# Side-chain recognition between a minibinder and Phosphatase IIIC

The target was Phosphatase IIIC: MKRLVIDLDDTLTISNPDLSYSEKEPNLPLIAKLREYKAQGFEILIQTARNMRTYQGAVGKINANTLPVILEWLKKHDVPYDEIYVGKPWCGTEGFYVDDRAIRPREFVTLSLAEINALIESGK

The starting minibinder was: SELERAAERSREEIRRLAAELRRSPFPSSIAEVFIRHLRRAEGDPNVRARLRALRLVRQGLAALRRADRERERAAAQ

All structures and effects on binding described here were computed, so they are plausible predictions rather than measured results.

## Where binder helices 2 and 3 met the target

The first mutant combined Ile30Tyr, Val33Met and Leu56Lys, and its predicted binding was far weaker than that of the starting design, the initial incumbent. Binder Ile30 and Val33 had rested against target Ala32, and binder Leu56 against target Glu25. The mutant could not be placed reliably, perhaps because two larger side chains crowded the same patch.

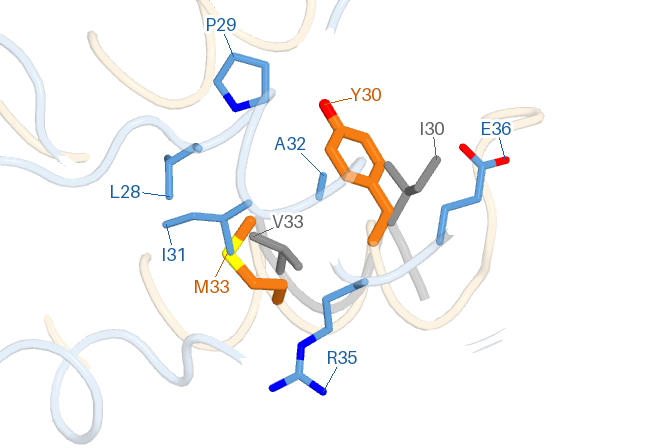
Val33Met and Ile30Tyr are overlaid on the earlier pose near target Ile31, Ala32 and Arg35, with old side chains gray, new ones orange and target residues blue. Throughout, dashed lines are the polar contacts of just the one model drawn; the description keeps to bonds found in a majority of the models.

Ile30Val, Leu64Met and Ala67Tyr together ranked lower. Binder Val30 still touched target Ala32, and binder Tyr67 reached target Arg106 and Val109 as well as Thr110. Binder Met64 kept target Pro29 but lost Lys33, while binder Arg52 stopped packing against target Glu25. The tyrosine's broader contact thus came with no net benefit.

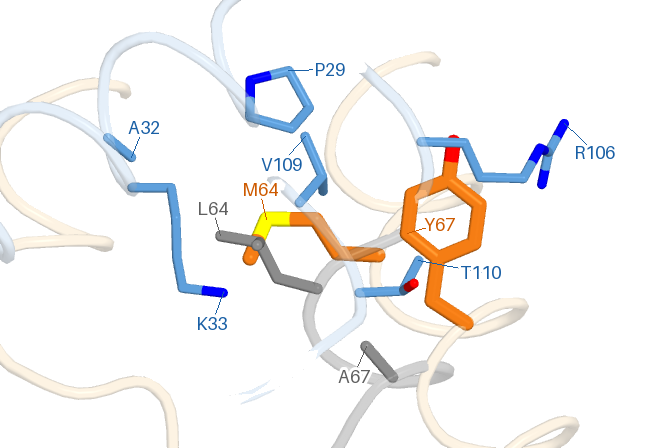
Ala67Tyr and Leu64Met are shown with target Pro29, Lys33, Arg106, Val109 and Thr110.

Phe34Leu, Arg36Gly and Leu64Val were predicted to destabilize the complex greatly, leaving no dependable arrangement. The replacements shrank the side chains facing target Leu28 and Pro29 and removed the arginine that formed a salt bridge with target Asp78 from position 36. Any of these losses could have mattered.

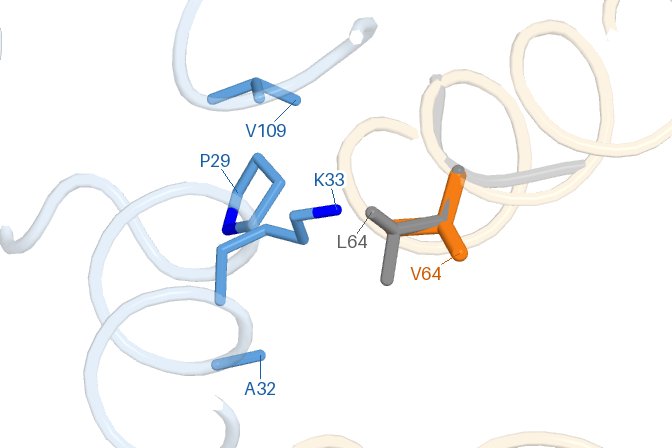
Leu64Val is superimposed on the earlier pose beside target Pro29 and Lys33.

With Gly60Leu alone, the modelled interaction became weaker. Binder Gly60 had only grazed target Pro29, and with leucine the binder's placement became uncertain. The absence of a side chain probably let helix 3 approach the target closely.

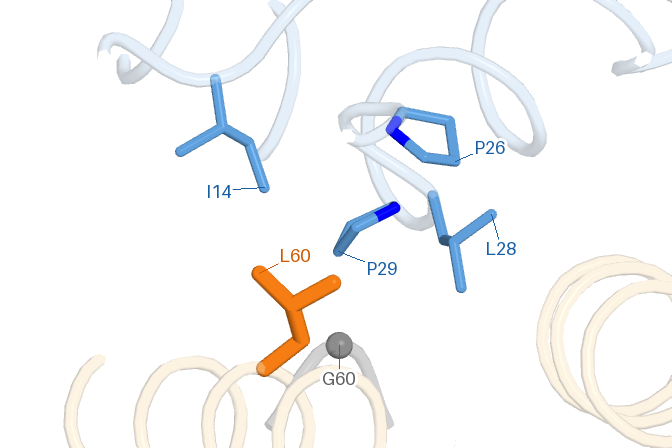
Gly60Leu appears with target Ile14, Pro26, Leu28 and Pro29.

Ile30Val by itself left predicted binding about the same and was not kept. The binder's valine retained target Ala32 and also touched Glu36, so either branched hydrophobic residue seemed adequate. This pointed to Leu64Met, Ala67Tyr or the combination as the cause of the second mutant's decline.

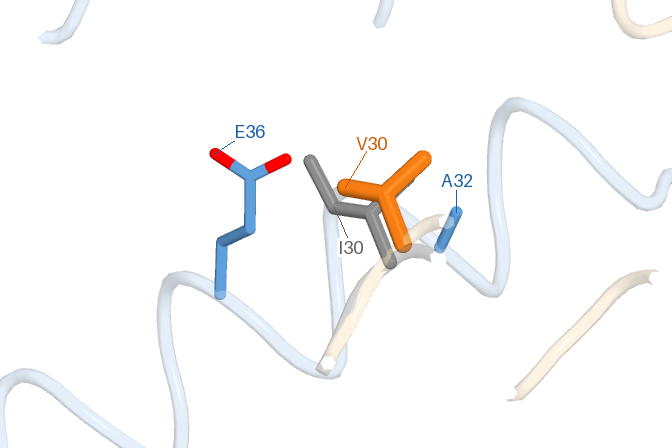
Ile30Val is drawn beside target Ala32 and Glu36.

The mutant carrying Ile30Ser, Phe34Tyr and Arg52Lys was a much poorer predicted binder, with no well-defined position on the target. Hydroxyl groups entered the hydrophobic contacts with target Ala32 and Leu28, where burial without a hydrogen-bond partner could be costly. Lysine kept the charge facing target Glu25 but had a shorter reach.

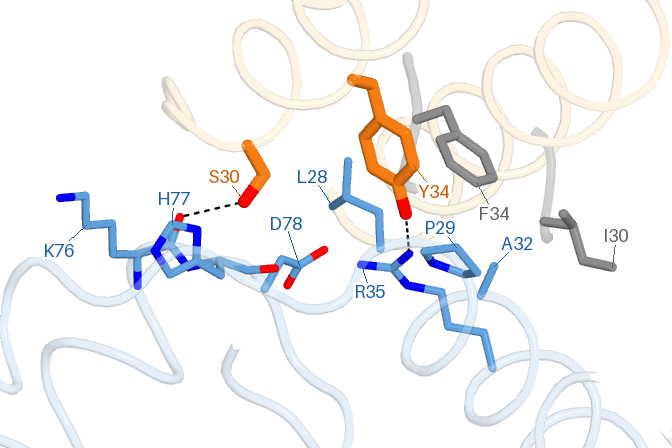
Phe34Tyr and Ile30Ser are shown near target Leu28, Pro29 and Ala32.

Phe34Leu, His37Met and Ala67Val ranked far below the incumbent. The rings of binder Phe34 and His37 had both lain against target Leu28, while binder Ala67 met target Thr110. Losing both rings may explain why no convincing complex emerged, although the three effects could not be separated.

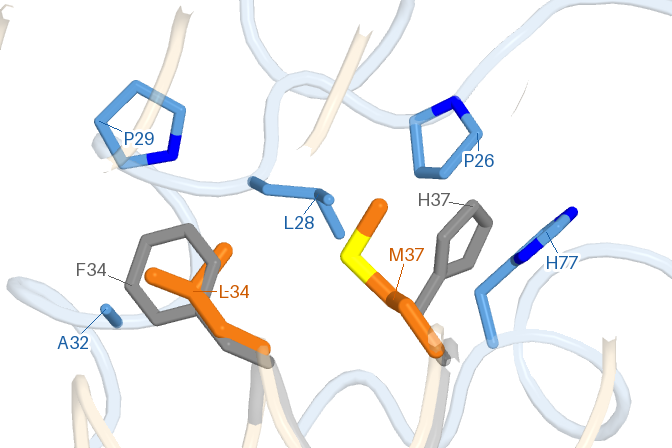
His37Met and Phe34Leu are laid onto the earlier pose near target Pro26 and Leu28.

## Around target Glu25, Leu28 and Pro29

Leu56Thr was predicted to stabilize the complex greatly, and this mutant became the incumbent. Binder Leu56 had simply leaned on target Glu25, whereas threonine hydrogen-bonded to it and also touched target Leu28. Nearby, binder His37 gained a hydrogen bond to the same glutamate, and binder Val33 exchanged contact with target Arg35 for Leu28. Binder Arg52 lost its salt bridge to the glutamate but reached target Leu19. A small polar side chain apparently suited this loop better than leucine and let its neighbours settle differently.

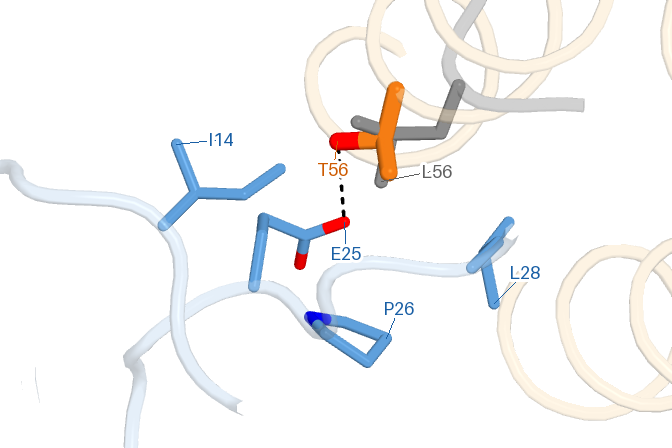
Leu56Thr is shown among target Ile14, Glu25, Pro26 and Leu28.

Adding Ile30Val, Gly60Lys and Leu64Val made predicted binding much weaker, and the binding geometry could no longer be trusted. Because Ile30Val had been tolerated earlier, suspicion fell on the two positions facing target Pro29. Lysine may have crowded position 60, as leucine seemed to, while valine may have fallen short at 64.

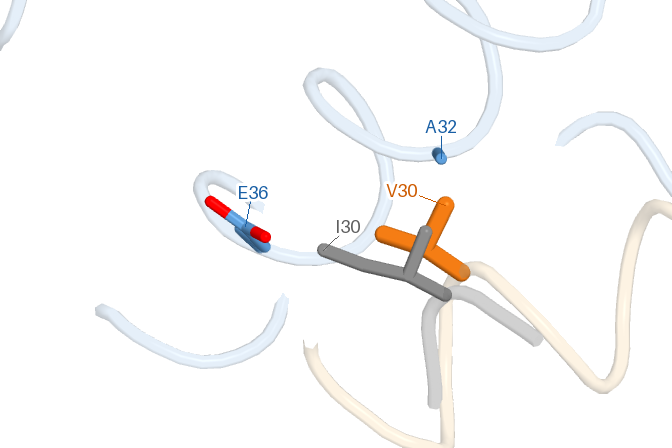
Ile30Val is overlaid on the earlier pose beside target Ala32 and Glu36.

## Binder helix 1 and the patch around target Thr110

Glu12Arg made no appreciable difference to the ranking and was left behind. Neither side chain at this helix 1 position held a lasting contact with the target, which probably explained why the charge reversal was tolerated.

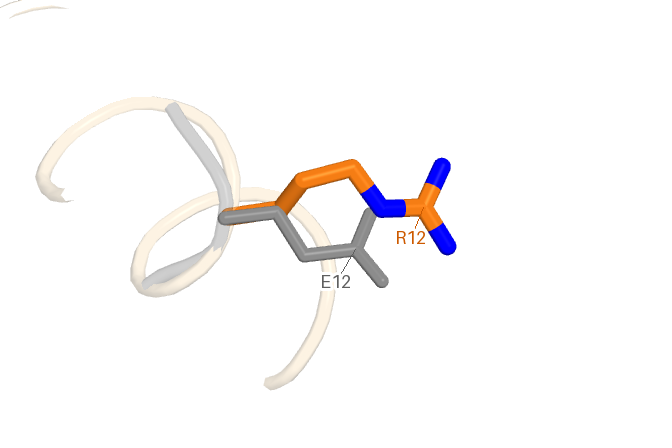
Glu12Arg is shown with no target residue near enough to draw.

The modelled interaction was essentially unchanged by Ala67Val, so the incumbent stayed. The binder's valine rested on target Thr110 just as alanine had, and its extra bulk found no new partner.

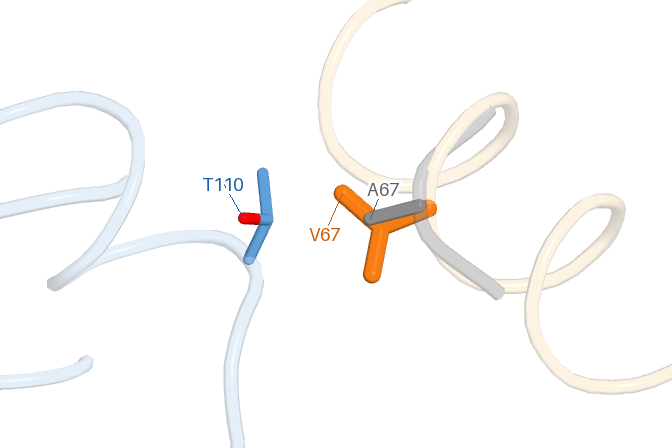
Ala67Val appears next to target Thr110.

Ser10Pro, Ala63Leu and Ala67Val together gave a better predicted binder, and all three were carried forward. Binder Ala63 had made no persistent contact, but leucine reached target Pro29 and Arg106, bridging two segments far apart in sequence. Binder Pro10 stayed out of the interface, and binder Val67 kept target Thr110. The new leucine packing was the likeliest explanation, though Ala63Leu was never tested alone.

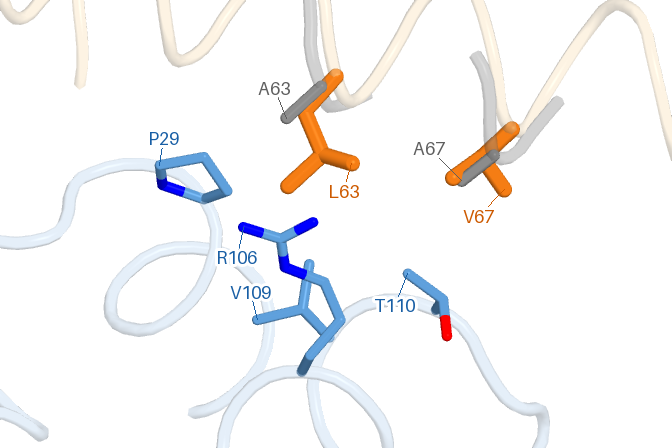
Ala63Leu and Ala67Val are drawn with target Pro29, Arg106, Val109 and Thr110.

## The binder's loop and the rim of the interface

Asn46Ser ranked level with the new incumbent and was not adopted. This binder loop position engaged the target with neither side chain, so the interface presumably had little to gain or lose.

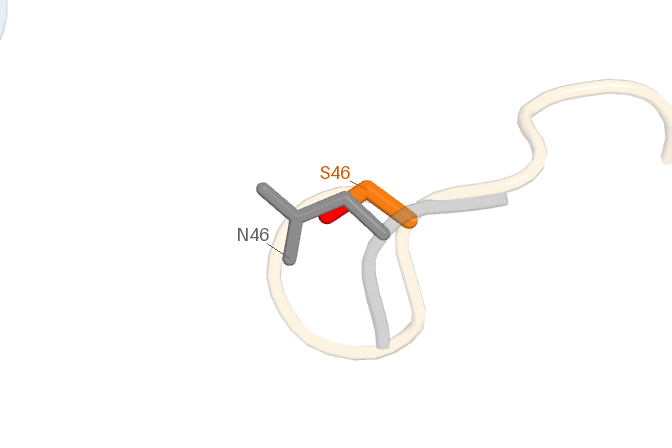
Asn46Ser is shown without target residues, as none lay close enough.

With Ser29Ile, Arg66Glu and Glu70Arg, predicted binding held about steady, and the incumbent remained. Binder Ile29 made new contacts with target Arg35 and Glu36, while binder positions 66 and 70 stayed unengaged. Binder Val33 and Leu63 also picked up target Ile31 and Val109, respectively. The contacts did not explain why this extra packing brought no gain.

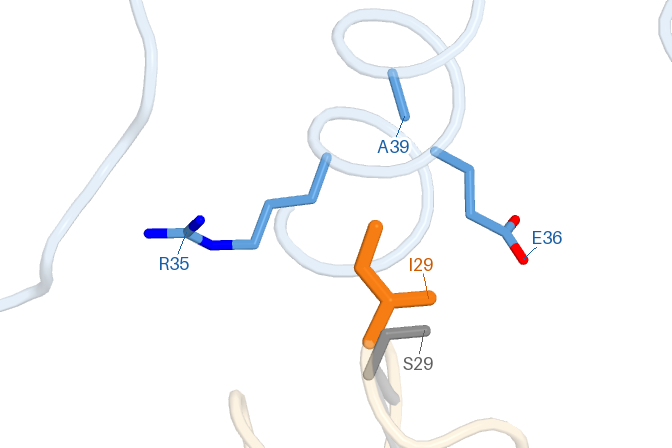
Ser29Ile is shown beside target Arg35, Glu36 and Ala39.

## The face against target Leu28 and Ala32

Ile30Pro, Glu32Asp and Phe34Leu sharply weakened the modelled interaction and left the binder without a credible placement. Binder Ile30 had covered target Ala32, and binder Phe34 had covered target Leu28 and Pro29, whereas binder Glu32 had no regular partner. Besides altering that packing, the replacements may have loosened helix 2, since proline and aspartate are poor helix formers.

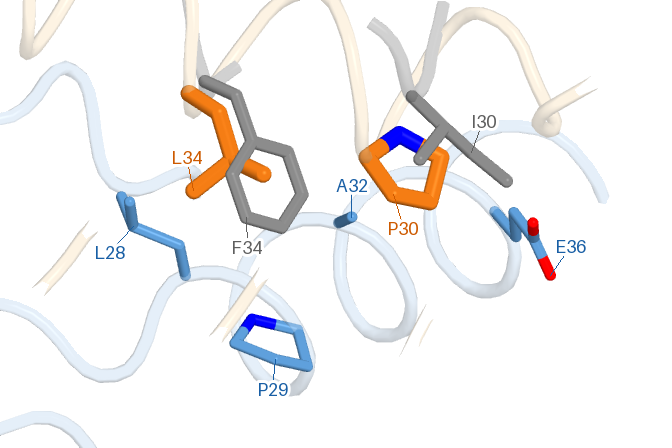
Phe34Leu and Ile30Pro are superimposed on the earlier pose near target Leu28, Pro29 and Ala32.

The combination of Phe34Leu, Arg36Leu and Arg52Lys ranked far lower, its orientation unresolved. Leucine at binder position 36 could not keep the salt bridge to target Asp78, and lysine may have fitted target Leu19 and Glu25 less well than arginine. Every mutant containing Phe34Leu had fared badly, but always alongside other replacements.

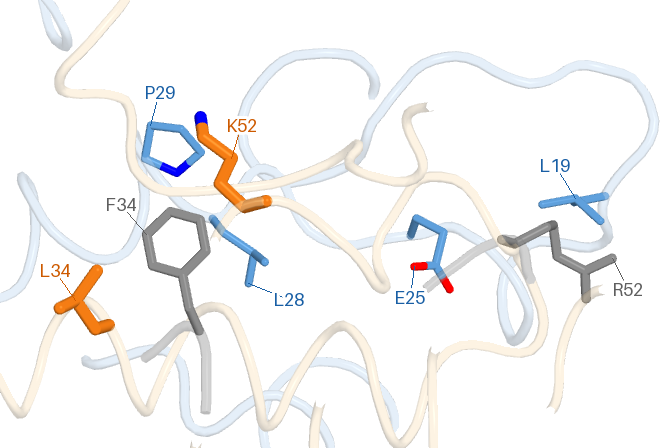
Arg52Lys and Phe34Leu are laid onto the earlier pose with target Leu19, Glu25, Leu28 and Pro29.

Ile30Pro alone was predicted to destabilize the complex severely. Where isoleucine had sat against target Ala32, proline yielded no reliable complex. Since the similarly sized valine had been tolerated, backbone distortion seemed a likelier cause than lost bulk. This replacement could by itself have accounted for the earlier triple mutant containing it.

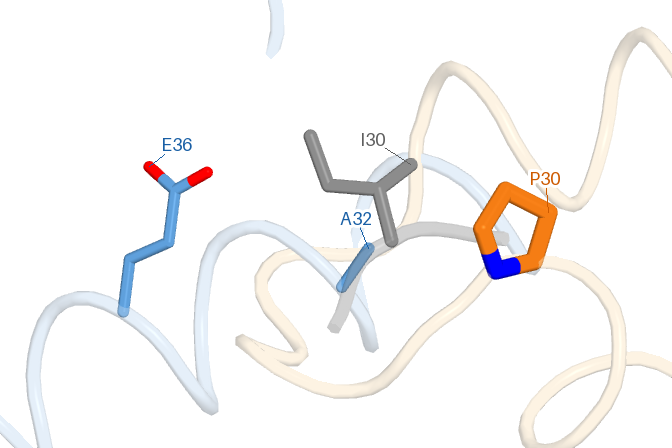
Ile30Pro is overlaid on the earlier pose next to target Ala32 and Glu36.

Val33Tyr, Arg52His and Gly60Met produced a far poorer predicted binder with no clear binding mode. Binder Val33 had nestled against target Leu28 and Ala32, and binder Gly60 had skimmed target Pro29, so larger residues may have overfilled both sites. Histidine also lacked arginine's reach toward target Leu19 and Glu25.

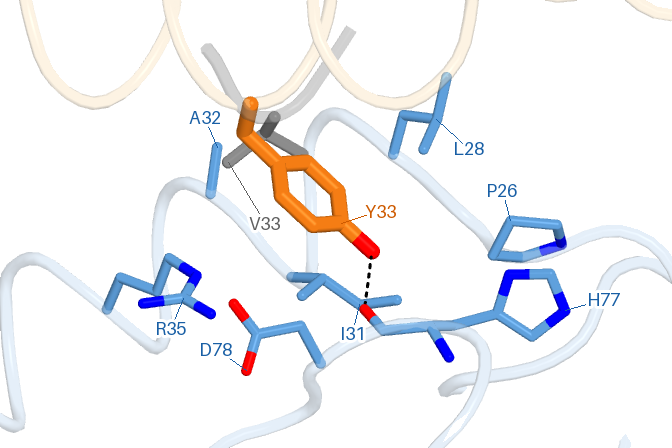
Val33Tyr is shown among target Leu28, Ile31, Ala32 and Arg35.

## The interface as a whole

The best design carried Ser10Pro, Leu56Thr, Ala63Leu and Ala67Val. It ranked far higher than the starting design, and its interface was predicted with confidence.

Its sequence was: SELERAAERPREEIRRLAAELRRSPFPSSIAEVFIRHLRRAEGDPNVRARLRALRTVRQGLALLRRVDRERERAAAQ

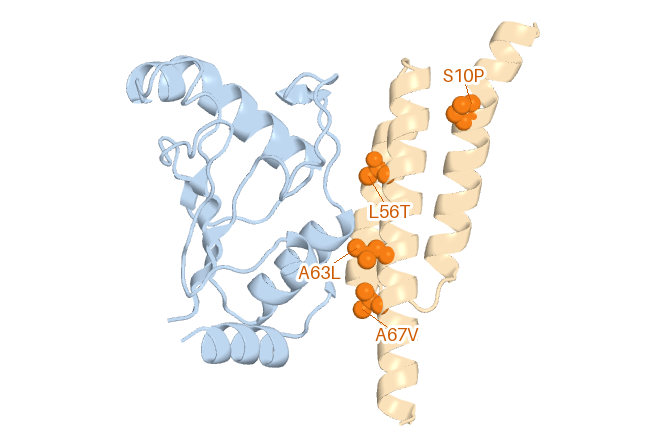
The whole final complex is shown with the target pale blue, the binder pale orange and side chains that differ from the start as orange spheres.

The predictions favored a hydrophobic centre over target Leu28, Pro29 and Ala32. The binder supplied it with isoleucine or valine at 30, compact Val33, aromatic Phe34, and aliphatic Val57, Leu63 and Leu64. Against target Thr110, alanine and valine served equally at binder position 67.

Around that centre, the favored design offered polar partners. The clearest preference was for small, hydrogen-bonding threonine at binder position 56, which joined binder His37 and Arg52 around target Glu25. Binder Arg36 paired with target Asp78, binder Arg40 hydrogen-bonded to target His77 and the Lys76 backbone, and binder Arg71 engaged target Glu115 and the Thr110 backbone, although none of these arginines was tested individually.

The predictions disfavored proline at binder position 30 and bulky replacements for Gly60. Less certainly, because the evidence came from combined replacements, they also argued against enlarging binder Val33 or replacing binder Phe34, Arg36, Arg52 or Leu64.